# Residue replacements in a nanobody designed against an archaeal flavin reductase family protein

The target is a flavin reductase family protein from a Hadesarchaea archaeon.

Target sequence: MKLDVAPERSYRLLYPRQIVLVGCCSPDGKPNALTIAWFMPLSMSPPLVGISVSPKRYSHSLIEQTGDFTVNIPTMDILEKVHLFGSVSGKNVEKFASLGLTAEKARLVKSPIVKECVAHLECRLTESLRTGDHTLFIGEVLAAYADERFFRNGKFDLKIFRGIYQVGGSEYATISEITKEVGKY

Starting nanobody, numbered sequentially along the chain: DVQLVESGGGSVQAGGSLRLSCAASGRTSSILFAAWFRQAPGKEREFVVAIILSIGDPSYADSVKGRFTISVDNAKDTVYLQMNSLKPEDTAVYYCAALEPSEDLEEQDFYWGLGTQVTVSS

Every structure and binding outcome described here is computed rather than measured.

## 1. Variant S54L/D104T

According to the prediction, S54L in CDR2 together with D104T in CDR3 makes the binder far worse at holding the target. Binder D104 forms a salt bridge with target R12 and a hydrogen bond to target Y11, whereas the uncharged threonine only grazes target G169. Losing these bonds plausibly outweighs the new packing of binder L54 against target E80. The starting sequence remains the working design.

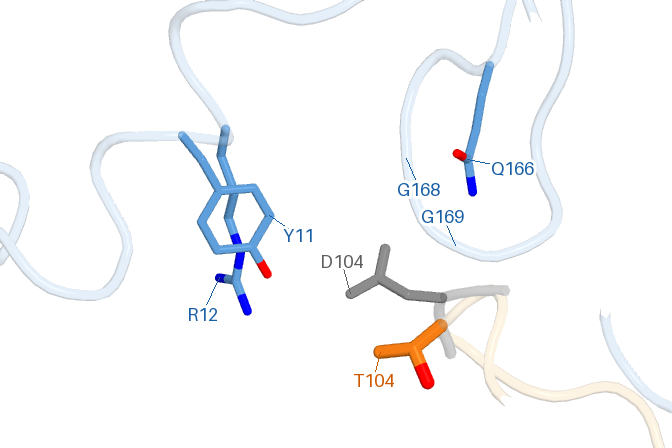
D104T with target Y11, R12 and G169; in all close-ups the old side chain is gray, the new one orange and target residues blue. Throughout, dashed lines are the polar contacts of just the one model drawn; a bond that most other predictions lack is treated as absent in the text.

## 2. Variant F33I/D104E

Predicted binding under F33I in CDR1 and D104E in CDR3 is severely impaired. In the working design, binder F33 rests against target L84 and L99, and D104 pairs with target R12. The variant cannot be placed reliably on the target, so its contacts are unknown. The lost ring or the longer acidic side chain could be responsible, and neither replacement is kept.

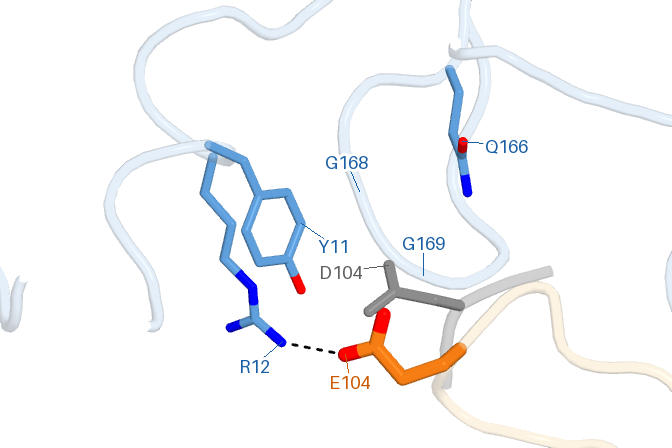
D104E with target Y11, R12 and G169.

## 3. Variant Q108K

For Q108K in CDR3, the computed result is a gain in binding over the working design. Glutamine and lysine make the same main-chain hydrogen bond with target S87. The differences appear nearby: binder S102 gains hydrogen bonds to target H83 and S87, and binder E103 packs against target G169. Lysine may therefore help indirectly, by changing how the loop sits. Q108K enters the working design.

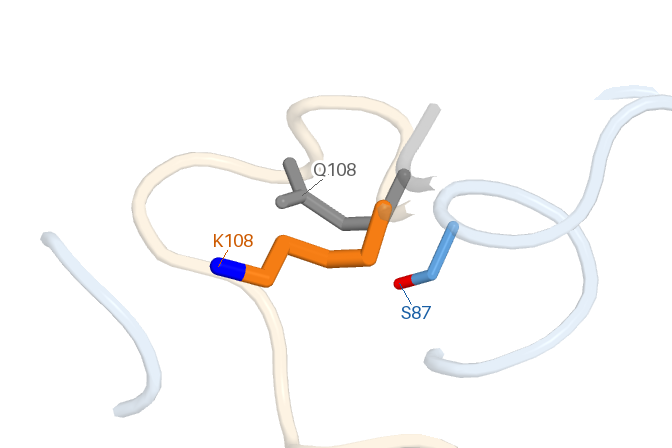
Q108K with target S87.

## 4. Variant S102N/E107D

If S102N and E107D are made in CDR3, binding is expected to be badly compromised. Binder D107 adds a salt bridge with target R57 and a hydrogen bond to the backbone of target Y58. However, position 102 loses its backbone bond to target H83, and binder E103 and D104 lose their packing and hydrogen bonds, respectively, at target G169. The new polar contacts seem to come at the expense of the rest of the loop. The pair is discarded.

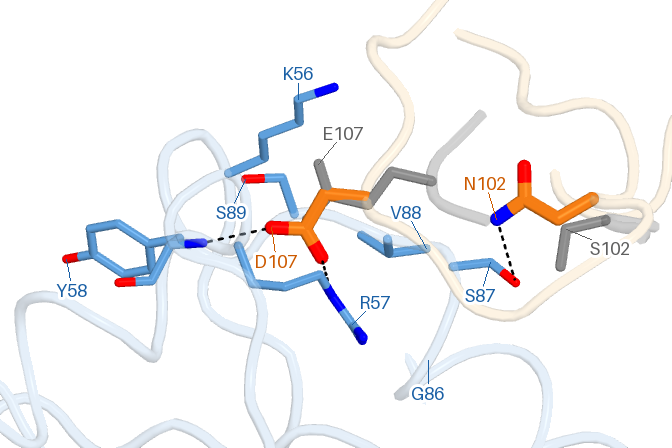
E107D and S102N with target R57, Y58, S87 and S89.

## 5. Variant E107L

E107L in CDR3 is predicted to be roughly binding-neutral. The glutamate lies against target R57 and S89, while leucine lies against target V88 and S89. One packing partner is traded for another, suggesting that a negative charge is not essential here. The working design retains E107.

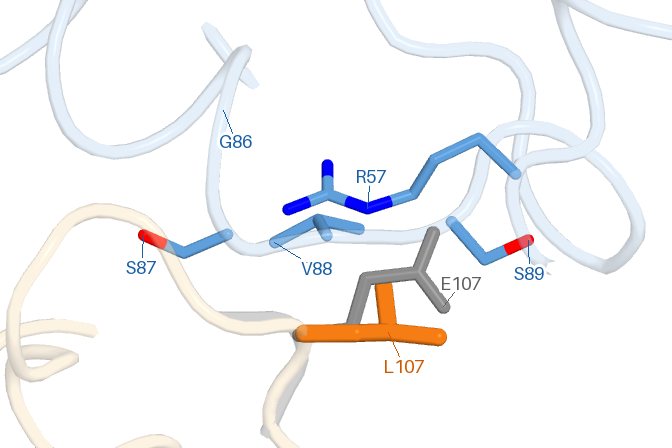
E107L with target R57, V88 and S89.

## 6. Variant L32F

According to the prediction, L32F in CDR1 weakens the binder's hold on the target. Leucine contacts L84 on a target helix, and phenylalanine reaches both L84 and its neighbor H83. The contacts do not explain the loss, although a rigid ring may fit this surface less comfortably. L32 stays.

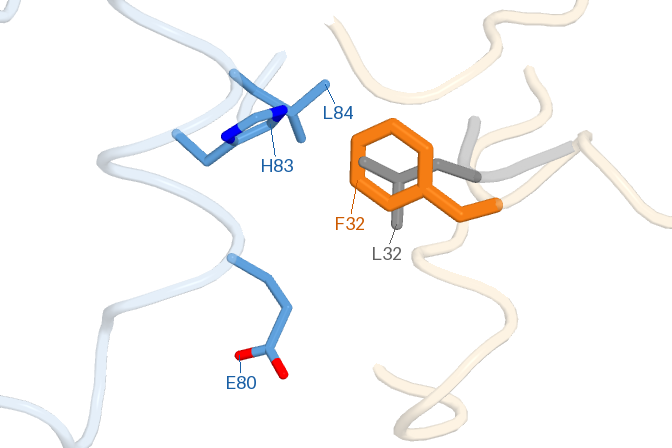
L32F with target E80, H83 and L84.

## 7. Variant F33Y

Modelled binding under F33Y in CDR1 is improved. Tyrosine preserves the ring's packing against target L84 and L99, adds contact with target S98, and forms a hydrogen bond to the backbone of that serine. The added hydroxyl appears to find a polar partner at the edge of a hydrophobic patch without disturbing the ring. F33Y joins Q108K in the working design.

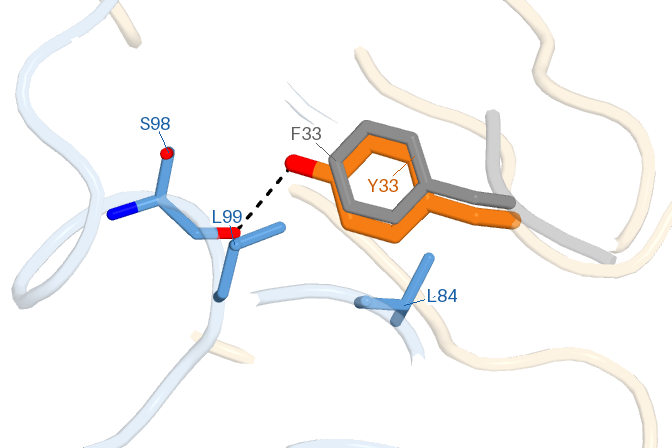
F33Y with target L84, S98 and L99.

## 8. Variant S54H/S59G

For S54H with S59G, both in CDR2, the computed result is a loss of binding relative to the working design. Binder S54 lightly touches target E80, and S59 brushes target A97, L99 and G100. Neither new residue keeps a consistent contact. These marginal contacts may matter, or glycine may loosen the backbone, but the two effects cannot be separated. Both serines are retained.

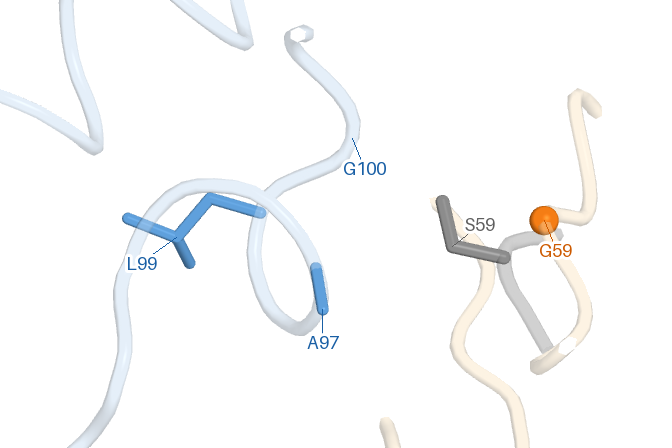
S59G with target A97, L99 and G100.

## 9. Variant E100K

If E100K is made in CDR3, binding is expected to be essentially untouched. Neither side chain engages the target steadily, which may be why the charge reversal is tolerated. Shifts elsewhere appear to balance: binder F47 and A50 gain packing against target V93 and S98, respectively, while binder L32 and I52 lose theirs against target L84 and E80. The replacement is not carried forward.

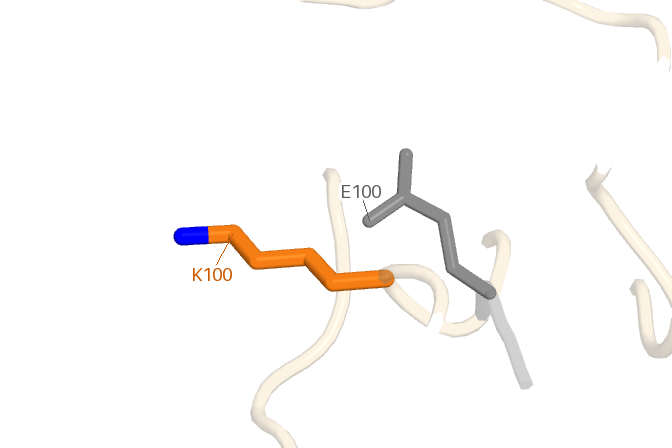
E100K, with the old binder laid onto the new pose and no target residue near enough to draw.

## 10. Variant L99V/P101V

L99V with P101V, both in CDR3, is a predicted gain for binding. Binder L99 only skims target L84 and V88, whereas the shorter, β-branched valine packs against both. Position 101 stays peripheral, near target H83 and now S170. Binder L105 gains contact with target G86, and binder F110 with target V93, although binder S102 loses its bond to target S87. The loop may settle more closely onto the hydrophobic surface. Both replacements enter the working design, and neither can be credited alone.

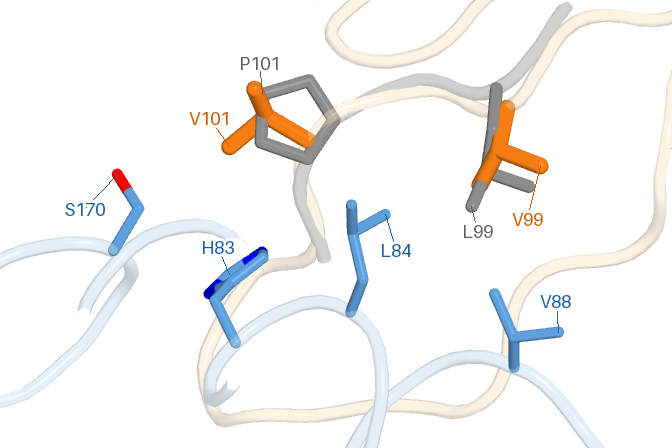
L99V and P101V with target H83, L84, V88 and S170.

## 11. Variant S54L/D104Q

According to the prediction, S54L in CDR2 with D104Q in CDR3 leaves the binder far less able to hold the target. Glutamine gives up the aspartate's salt bridge with target R12 and its hydrogen bonds to the backbone of target G169, leaving only glancing contacts. Binder L54 finds no steady partner. A neutral amide seems a poor substitute for the carboxylate, even with a new salt bridge between binder E107 and target R57. The working design is unchanged.

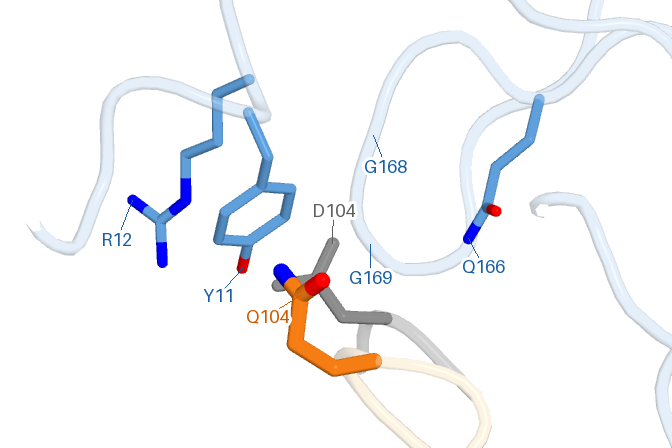
D104Q with target Y11, R12 and G169.

## 12. Variant L32Q

Computed binding under L32Q in CDR1 is strongly impaired. The leucine's packing against target L84 disappears, and binder I52 also loses its packing against target E80. A polar amide is probably ill suited to covering a leucine on the target helix. Together with L32F, this suggests a preference for a moderately sized aliphatic side chain, and L32 is kept.

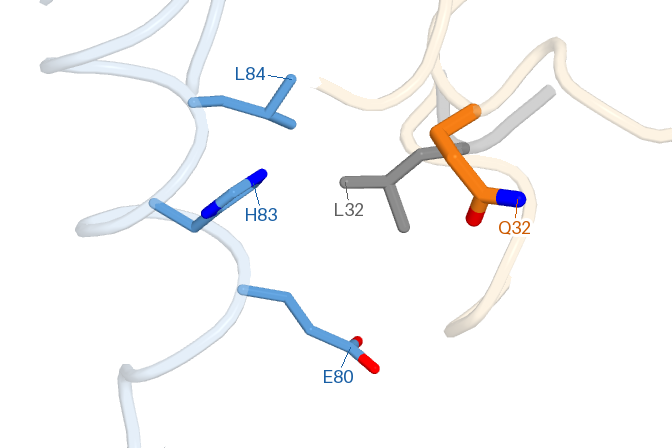
L32Q with target E80, H83 and L84.

## 13. Variant D104T/E107L

For D104T with E107L, both in CDR3, the predicted result is a large loss of binding relative to the working design. Threonine forfeits the bonds to target R12 and G169, and neighboring binder L105 loses its packing against target T35 and H83. Binder L107 keeps the glutamate's contacts with target R57 and S89. Since E107L alone is about neutral in an earlier background, D104T is the likelier cause. Neither is adopted.

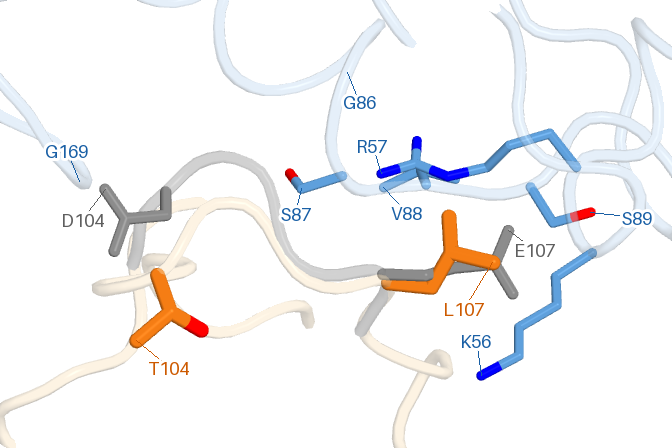
E107L and D104T with target R57, S89 and G169.

## 14. Variant V101A/K108Q

If V101A and the reversion K108Q are made in CDR3, binding is expected to be severely compromised. Alanine loses the valine's slight contacts with target H83 and S170, while binder Q108 keeps the main-chain bond to target S87. Binder S102 loses its bond to target H83, and binder E103 its packing against target G169. Both contacts first appear with Q108K, supporting an indirect role for lysine, though V101A may also contribute. V101 and K108 remain.

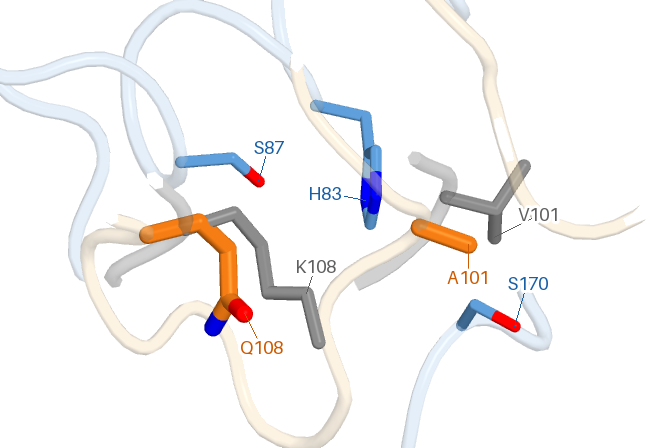
K108Q and V101A with target H83, S87 and S170.

## 15. Variant F110I

F110I in CDR3 is approximately binding-neutral in the model. Phenylalanine covers target V88 and V93, whereas isoleucine retains only V93. A smaller hydrophobic side chain apparently suffices, but it offers no clear advantage, and the working design keeps F110.

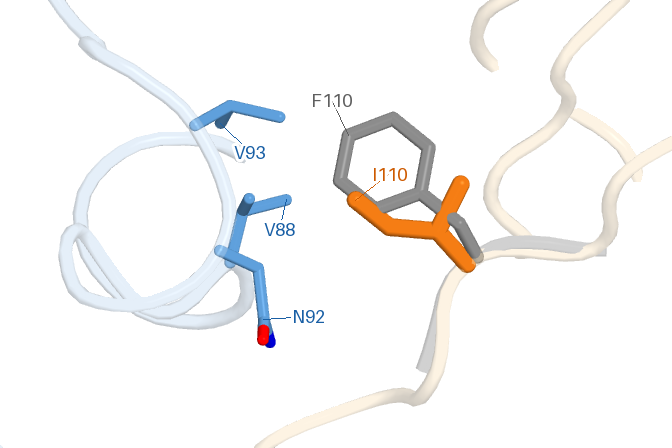
F110I with target V88, N92 and V93.

## 16. Variant S102Q

According to the prediction, S102Q in CDR3 makes the binder worse at holding the target. The backbone hydrogen bond to target H83 persists, and glutamine adds packing against target S87. Binder E107 also gains contacts, including a salt bridge with target R57. These additions do not account for the loss, though the larger residue may strain the loop. S102 is retained.

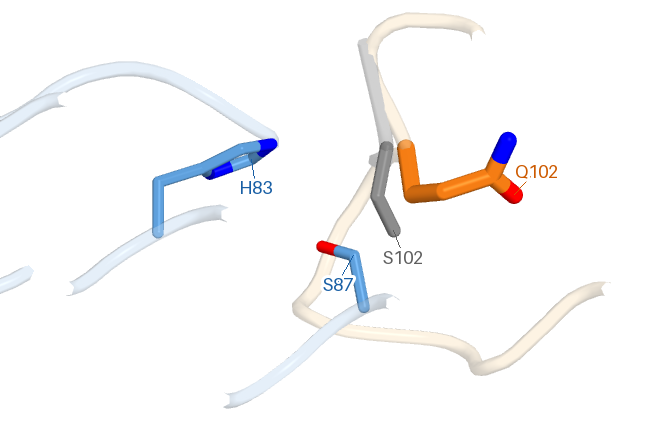
S102Q with target H83 and S87.

## Final design and preferences of the target

The best design is variant 10, which carries F33Y, L99V, P101V and Q108K. It is predicted to bind far better than the starting nanobody, and its interface is modelled with confidence.

Final sequence: DVQLVESGGGSVQAGGSLRLSCAASGRTSSILYAAWFRQAPGKEREFVVAIILSIGDPSYADSVKGRFTISVDNAKDTVYLQMNSLKPEDTAVYYCAAVEVSEDLEEKDFYWGLGTQVTVSS

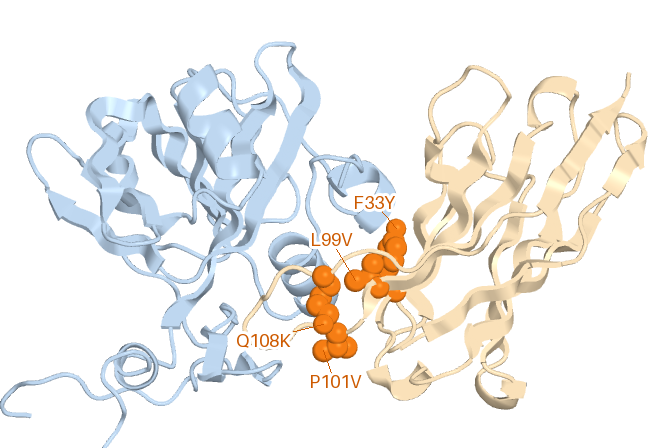
The final complex, with the target pale blue, the binder pale orange and side chains that differ from the start as orange spheres.

The predictions favor a CDR3 anchored by aspartate at 104, which pairs with target R12 and bonds to the backbone of target G169. Every variant that replaces it fares far worse, although each carries a second replacement. Beside it, binder L105 packs against target T35, H83, G86 and Q166. A small serine at 102 and lysine at 108 appear to support main-chain bonds to target H83 and S87, and the valines at 99 and 101 are favored as a pair.

The predictions also favor hydrophobic cover for target L84, V88, V93 and L99, supplied by binder L32, Y33, V99, F110 and framework F37, with the tyrosine adding a hydrogen bond to target S98. Binder F47 lies against target A97 and S98, while binder I52, I55 and D57 meet the target helix around E80 and K81, though no variant tests these four positions.

Binder positions 100, 107 and 110 tolerate the single replacements tried. The computed outcomes argue against replacing D104, placing a polar or aromatic residue at 32, enlarging residue 102, or combining S54H with S59G or V101A with K108Q. They also caution against valuing a new contact in isolation, since a salt bridge to target R57 appears in several variants predicted to bind worse.